# Nanobody mutants against shikimate kinase

Target, shikimate kinase from Bacillaceae: MRKNIVLVGFMGTGKSTVGKLLAEQLNRTFYDMDDVIVEKEGKSVAEIFSTKGERYFREVERKWTINYCTKKENAVVALGGGAFVQAPIREACLAHTEVVLLSLSWETWVERMEELKEGRPLLQEKNVKEIRNLFEERATMYAEAHHRIVTDGFTPEEVTEQIIALLQDEMQE

Starting nanobody, numbered sequentially: QVQLQESGGGLVQAGGSLRLSCAASGSIRRSVTRTWYRQAPGKQREWVATMLANGRIRYASSVEGRFTLSRDNAKNTVYLQMNSLKPEDTAVYYCNLQQRNKEYWGQGTQVTVSS

Computed backbone of the complex, before any changes:
Amino acid sequence: MRKNIVLVGFMGTGKSTVGKLLAEQLNRTFYDMDDVIVEKEGKSVAEIFSTKGERYFREVERKWTINYCTKKENAVVALGGGAFVQAPIREACLAHTEVVLLSLSWETWVERMEELKEGRPLLQEKNVKEIRNLFEERATMYAEAHHRIVTDGFTPEEVTEQIIALLQDEMQE
Amino acid sequence: QVQLQESGGGLVQAGGSLRLSCAASGSIRRSVTRTWYRQAPGKQREWVATMLANGRIRYASSVEGRFTLSRDNAKNTVYLQMNSLKPEDTAVYYCNLQQRNKEYWGQGTQVTVSS
């Protein structure tokens, strides 16, 4: 009986690209939870926030993320930003799925900083120290994942190969 | 519990070579990531090279072409061959092993490159 695989991580770590490749190689179905929420609500994430508020979005996020992680079979699920911070989501995923963190070092993040800030006005308002504090805070929240994959310098294909190797290692225990 | 033991550091003239070793012992899984970092006095720790379980390797741009990472699986040991050494390579070199969601660090070995 194969557990679903759940990918968590910061923006810019390639969760959707790696998740799609992983699902293709393992012959599983791929779900991106941000896309799922948009489909179920018929609205963009920004539109949901502006018309129904953040509390509503978090409730919808919790409902569908737990459902897809625990009820779908043979799946790879990429979580939206902030989803794993919600305790009910984190507890359900840790109990019922294999949770894999895709991580990126601060040094590599800094090299990509201008690209990553381009579509994100909130990041453009922060100085480098404030962004680093956010990254460090988020990293501690993700520390509960079952596995951590460092992505620095590796292609999505190489990251996918490493995930497959660690899943095989877990099966042999 | 995993324990790491580095060796091979020392003093060498610019242009010379050194080979660092990092032997791992304890409960080691097949799917481990092996990494070298270095830290010069007064500077932040710098990534040097990483090897994935399947043998794929990446190097920091500052050392690519000069440093080669390899391993001996029977001994659970990784090696960092450092050629064409420069004074700016002077640092304490730390090995790191990551499995599941845990990291393990060696105590470090000093590399000093004289001009």
């Amino acid at each position: 009986m194969r557990k679903n695989i759940v990918l968590v991580g910061f923006m810019g770590t390639g969760k959707s690209t790696v998740g799609k490749l992983l699902a293709e190689q393992l012959n599983r179905t791929f779900y991106d939870m941000d896309d799922v929420i948009v489909e179920k609500e018929g609205k963009s994430v920004a539109e949901i926030f502006s018309t129904k508020g953040e509390r509503y979005f978090r409730e919808v996020e919790r409902k569908w993320t737990i459902n897809y992680c625990t009820k779908k079979e043979n799946a790879v699920v990429a979580l939206g930003g902030g989803a794993f911070v919600q305790a009910p989501i984190r507890e359900a995923c840790l109990a019922h799925t294999e949770v894999v963190l895709l991580s990126l070092s601060w040094e590599t993040w800094v090299e990509r900083m201008e690209e990553l800030k381009e579509g994100r006005p909130l990041l453009q308002e922060k100085n480098v120290k404030e962004i680093r504090n956010l990254f460090e805070e988020r990293a501690t929240m993700y520390a509960e994942a079952h596995h951590r994959i460092v992505t620095d310098g590796f292609t999505p294909e190489e990251v996918t190969e490493q995930i497959i190797a660690l899943l095989q290692d877990e099966m042999q225990e | 519990q995993v324990q790491l033991q580095e060796s091979g550091g020392g003093l060498v003239q610019a242009g010379g070579s050194l080979r660092l070793s990092c032997a791992a012992s304890g409960s080691i899984r097949r799917s481990v990531t092996r990494t070298w970092y270095r830290q010069a006095p007064g500077k932040q720790r710098e990534w040097v090279a990483t090897m994935l379980a399947n043998g794929r390797i990446r190097y920091a741009s500052s050392v690519e072409g000069r440093f080669t990472l390899s391993r001996d699986n029977a001994k659970n040991t990784v090696y960092l061959q450092m050629n064409s050494l420069k004074p700016e390579d002077t640092a304490v070199y730390y090995c790191n092993l990551q499995q599941r969601n845990k990291e393990y660090w060696g105590q470090g070995t000093q590399v000093t490159v004289s001009s």

All structures and outcomes here were computed predictions, and nothing was measured in the lab.

1. N54T/Q98N/R100Y changed CDR2 and CDR3 of the starting parent. Binder Asn54 had hydrogen-bonded to target Glu161, binder Gln98 and Arg100 to the backbone of target Arg148, and Arg100 had also formed salt bridges with target Glu170 and Glu173. The mutant was predicted to be strongly affinity-enhancing and became the parent. Its Tyr100 lay against target His147, Leu166 and Glu170 and hydrogen-bonded to target Glu98 and Glu170. Its Asn98 kept the backbone bond, while Thr54 had no stable partner. An aromatic ring may suit this partly nonpolar patch, but no single mutation could be credited.

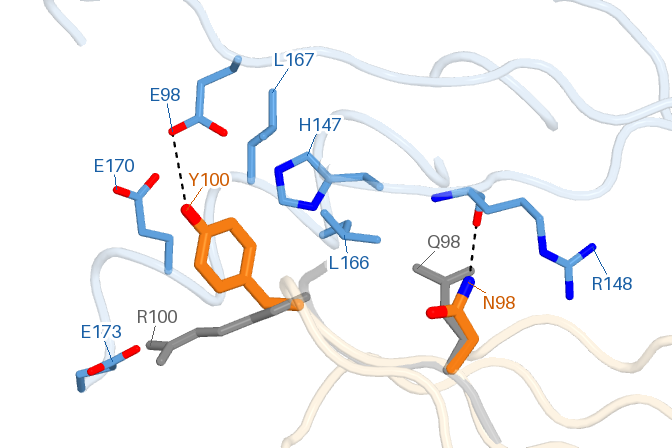
R100Y and Q98N near target His147, Arg148, Leu166 and Glu170, with old side chains gray, new ones orange and target residues blue. The close-ups each come from a single predicted structure, whose polar contacts are dashed; the text follows the consensus of the predictions, so the two can differ.

2. I57T altered a CDR2 isoleucine that only grazed target Phe154. Of the two, parent and mutant, the better predicted binder was by far the parent. The threonine was just as marginal to the interface, so the contacts did not explain the loss. Isoleucine may help support the loop itself.

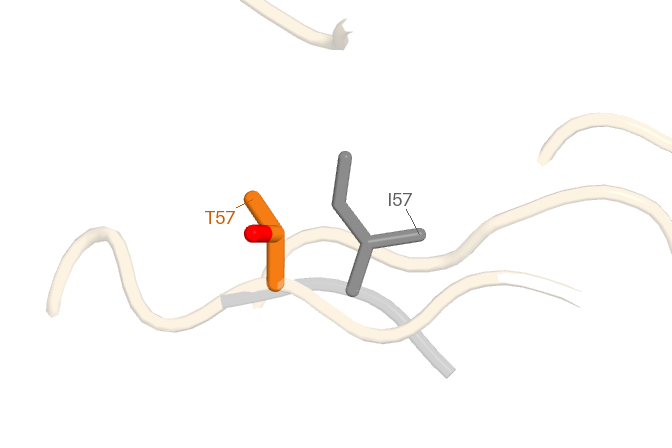
I57T, with no target residue close enough to be drawn.

3. Y100H put a smaller ring in place of the CDR3 tyrosine that touched target Glu98, His147, Leu166 and Glu170. With it in place, the binder was predicted to underperform the parent. The histidine kept the hydrogen bond to target Glu170 but lost the packing and the bond to target Glu98, suggesting that tyrosine's size and reach mattered.

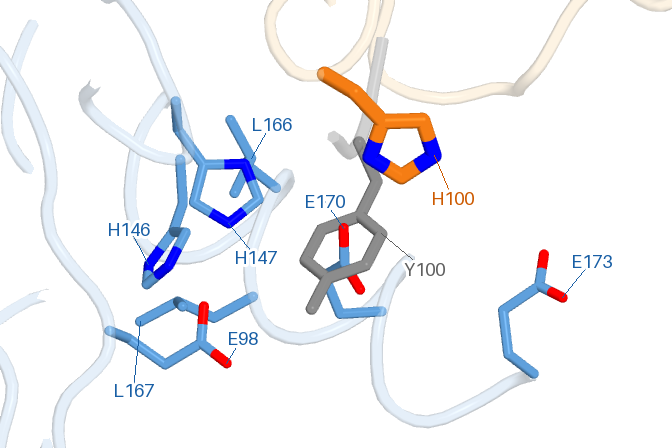
Y100H among target Glu98, His147, Leu166 and Glu170.

4. Y100G removed the side chain altogether from its seat on target His147, Leu166 and Glu170. Predicted binding weakened. Binder Gly100 and Asn101 made main-chain hydrogen bonds with target Arg148 and His146, respectively, while binder Arg29 lost its hold on target Glu173. Backbone pairing apparently could not make up for the missing ring.

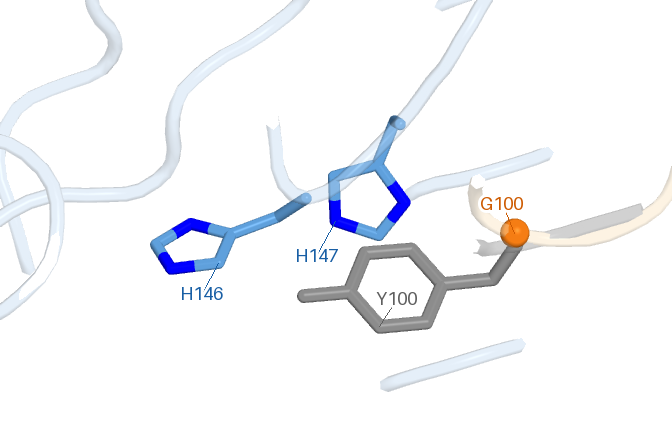
Y100G beside target His146 and His147.

5. N98E placed an acid in CDR3, where asparagine had hydrogen-bonded to the backbone of target Arg148. In the model, the target was engaged less well than by the parent. The glutamate gave up that bond to rest against Arg148 and form a salt bridge with it, and binder Tyr37 lost its own bond to that arginine. The added charge pair was probably worth less than the bonds it displaced.

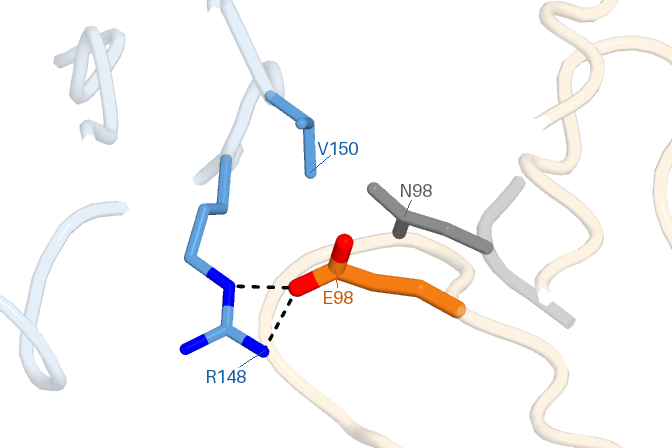
N98E beside target Arg148 and Val150.

6. S31R enlarged a CDR1 serine that sat against target Ala165 and Asp169, its backbone hydrogen-bonded to the latter. Computed binding was greatly diminished. The mutant could not be placed reliably on the target, so its contacts were unknown. Although Asp169 offered an opposite charge, there was probably too little room for arginine so close to the target helix.

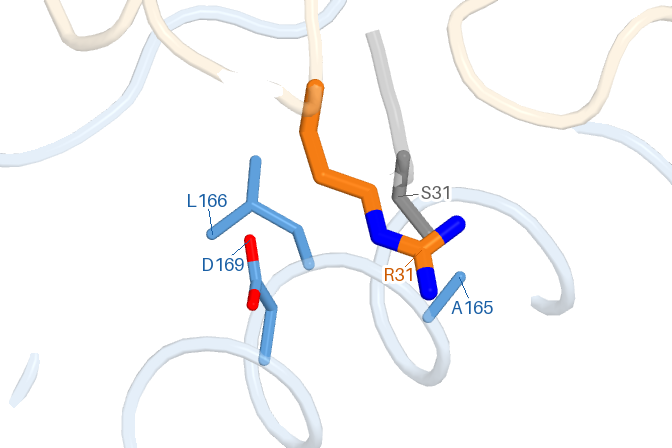
S31R with target Ala165, Leu166 and Asp169.

7. L52W replaced the CDR2 leucine that nestled against target Phe154 and Gln162. The mutation was predicted to be strongly affinity-lowering. No dependable binding geometry emerged. Leucine may already fill the available space, leaving none for a broad, rigid indole.

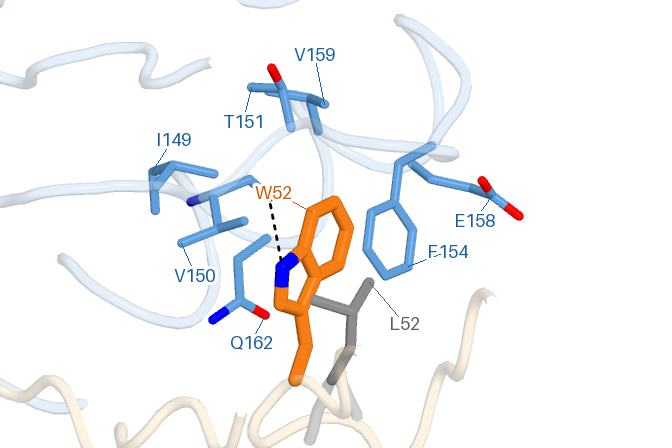
L52W among target Val150, Phe154, Glu158 and Gln162.

8. R58L removed a CDR2 arginine that lay along target Gly153 and Phe154, hydrogen-bonded to the Gly153 backbone and formed a salt bridge with target Glu158. Of the two designs, the parent was expected to bind much better. The model found no convincing arrangement for the mutant complex. Leucine offers neither a charge nor side-chain hydrogen bonds, which plausibly accounted for the drop.

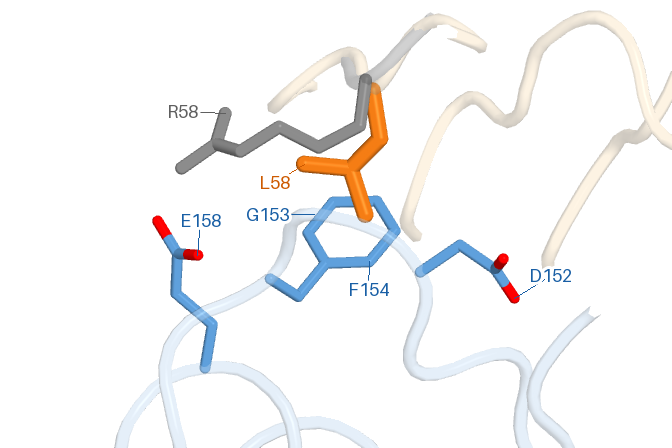
R58L near target Asp152, Gly153, Phe154 and Glu158.

9. E103D shortened the CDR3 acid that formed a salt bridge with target Arg148. With it in place, the binder outperformed the parent in the prediction, and the mutation was carried forward. Aspartate kept the bridge, while binder Arg29, Ser31 and Thr54 gained contacts with target Asp169, Leu166 and Glu161, respectively. Binder Tyr37 lost its bond to target Arg148, but binder Glu46 no longer sat near the like charge of target Glu107. The shorter link may have seated the nanobody more favorably, although some of these shifts had also appeared in poorer mutants.

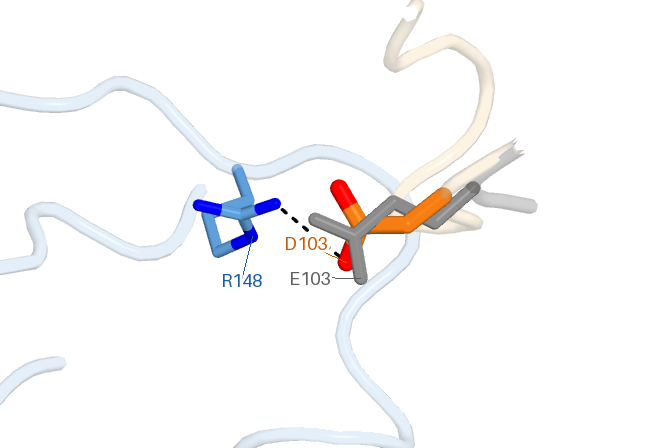
E103D beside target Arg148.

10. I57T was tried again on the new parent, where the isoleucine still only brushed target Phe154. Modelled binding weakened. The threonine remained peripheral, and binder Ser31 lost a hydrogen bond to the backbone of target Ala165. A loss on both backgrounds hinted at a structural role for isoleucine, which the direct contacts did not reveal.

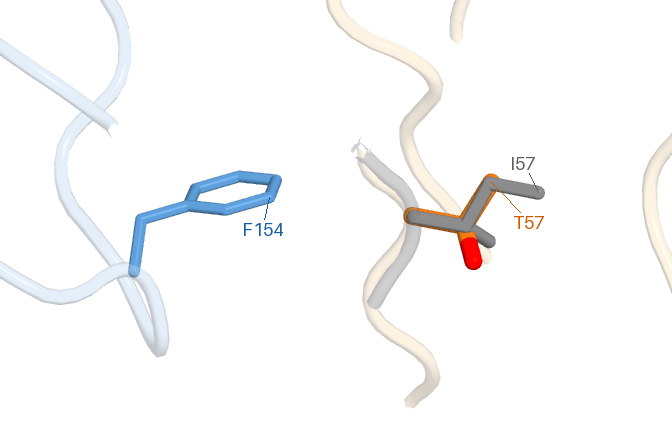
I57T near target Phe154.

11. R56Y/N98R/Y100F spanned CDR2 and CDR3. Binder Arg56 had leaned on target Phe154 and formed salt bridges with target Glu158 and Glu161. In this parent, binder Asn98 hardly reached target Arg148, and binder Tyr100 rested on target His147. The mutant was predicted to engage the target far worse than the parent. Its Tyr56 kept the packing and hydrogen-bonded to target Glu161, its Phe100 shifted to target Glu173, and its Arg98 bonded to the backbone of target Ala145 while pressing against the like-charged Arg148. Lost salt bridges and new repulsion were likely causes, but could not be separated from the change of ring.

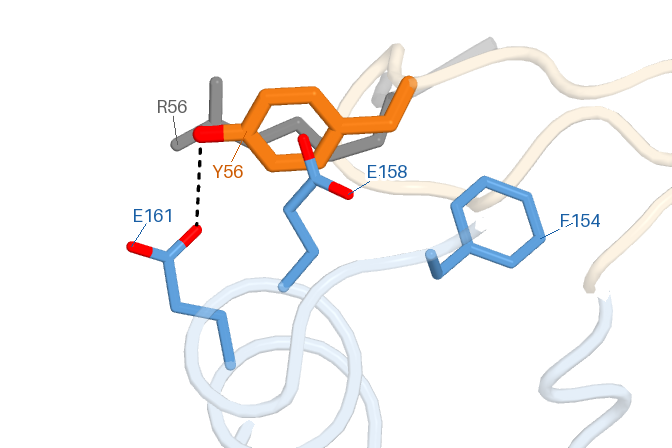
R56Y with target Phe154, Glu158 and Glu161.

12. R56K changed only the arginine that paired with target Glu158 and Glu161, preserving its charge. Predicted binding was diminished. Lysine retained the packing on target Phe154 and the bridge to Glu158, but not the bridge to Glu161. Arginine's broad guanidinium group seemed better able to span the neighboring acids.

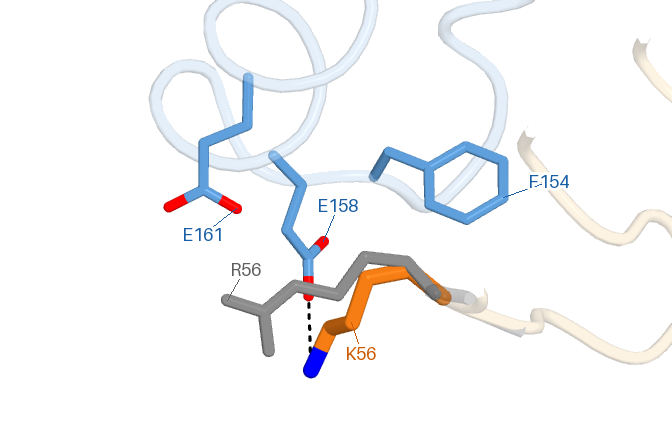
R56K with target Phe154, Glu158 and Glu161.

13. S31N modestly enlarged the CDR1 serine, which now touched target Leu166 and hydrogen-bonded to target Asp169 and the Ala165 backbone. The model classed the mutant as strongly affinity-lowering. Asparagine held on to Asp169 but lost Ala165 and Leu166, and binder Arg29 no longer packed against Asp169. As with arginine, the site appeared too tight for a larger residue.

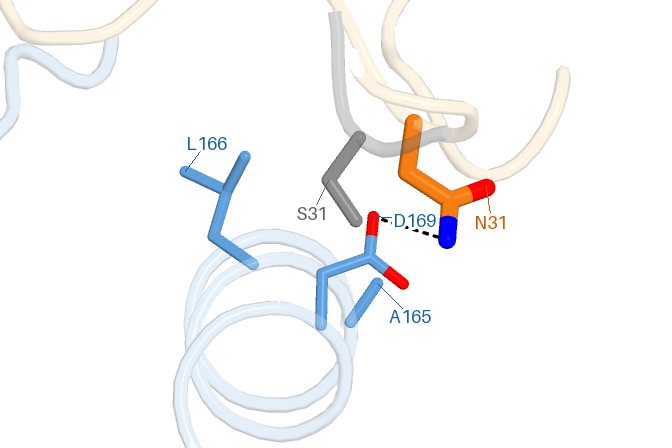
S31N with target Ala165, Leu166 and Asp169.

14. S31Y/T54P/R58P put a ring in CDR1 and prolines in CDR2. Binder Ser31 had contacted target Ala165, Leu166 and Asp169, binder Thr54 had met target Glu161 and Gln162, and binder Arg58 had covered target Gly153 and Phe154. Of the two designs, the parent was much the better predicted binder. The mutant's Tyr31 touched only target Asp169, its Pro54 made no lasting contact, and its Pro58 kept the packing. Nearby, binder Leu52 and Ala53 let go of target Phe154 and Gln162, respectively. Tyrosine's bulk and proline's lack of a backbone NH could each have contributed.

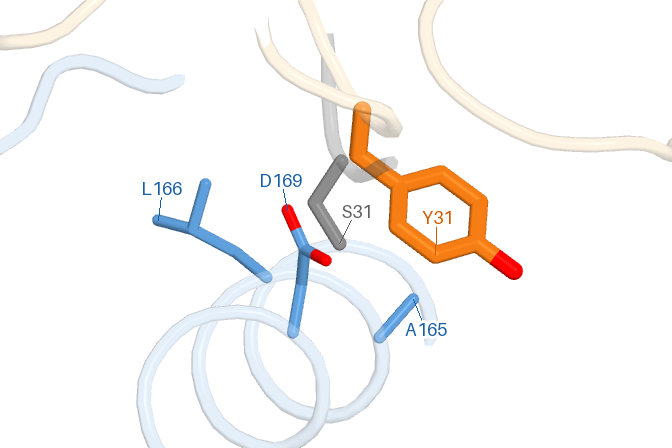
S31Y with target Ala165, Leu166 and Asp169.

15. R29P/S31E/T54S also spanned CDR1 and CDR2. Binder Arg29 had formed salt bridges with target Asp169 and Glu170, binder Ser31 had fitted against the same helix, and binder Thr54 had rested on target Glu161. With these mutations in place, the binder was computed to fall far short of the parent. Its position on the target was too uncertain to assign contacts. Removing a positive charge and adding a negative one beside an acidic helix was a likely cause, though the individual effects were unresolved.

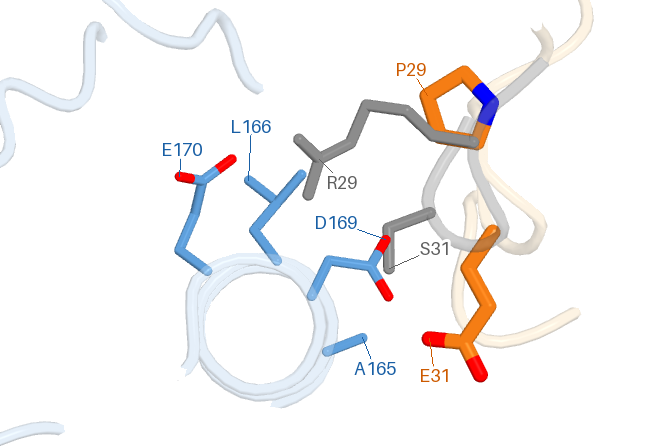
S31E and R29P near target Ala165, Leu166, Asp169 and Glu170.

16. A53S added a hydroxyl to a CDR2 residue whose backbone hydrogen-bonded to target Gln162. Predicted binding improved, and the mutation was kept. Serine preserved that bond and added a side-chain bond to the same glutamine, which apparently outweighed the loss of the bond between binder Ser31 and the backbone of target Ala165.

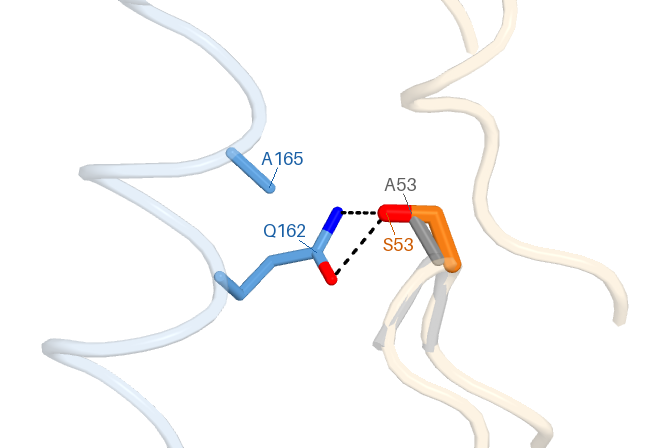
A53S beside target Gln162 and Ala165.

The best design carried A53S/N54T/Q98N/R100Y/E103D. It had a confidently modelled interface and was predicted to bind far better than the starting nanobody.

Final sequence: QVQLQESGGGLVQAGGSLRLSCAASGSIRRSVTRTWYRQAPGKQREWVATMLSTGRIRYASSVEGRFTLSRDNAKNTVYLQMNSLKPEDTAVYYCNLNQYNKDYWGQGTQVTVSS

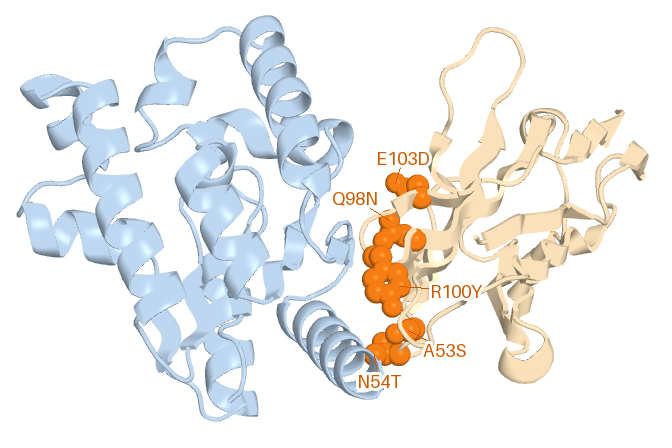
The final complex, with the target pale blue, the binder pale orange and side chains that differ from the start as orange spheres.

Overall, the predictions favored a binder that met the target's acidic helix with arginines and with small polar residues wherever the approach was close. Binder Arg56 and Arg58 paired with target Glu158, and Arg56 also reached target Glu161, which lysine did not. Binder Arg29 faced target Asp169, Glu170 and Glu173, though it was never mutated alone. Serine was preferred at binder position 31, against target Leu166 and Asp169, and at position 53, beside target Gln162. Near target Phe154, the model favored keeping binder Leu52 and Ile57, the latter despite its minimal contact.

In CDR3, the predictions favored tyrosine at position 100 over target His147, neutral asparagine at 98, and the short acid aspartate at 103 to pair with target Arg148. They argued against larger side chains at binder positions 31 and 52, threonine at 57, an uncharged replacement at 58, glutamate at 98, and histidine or glycine at 100. Prolines in CDR1 and CDR2 and arginine at 98 also looked unfavorable, but were seen only alongside other mutations.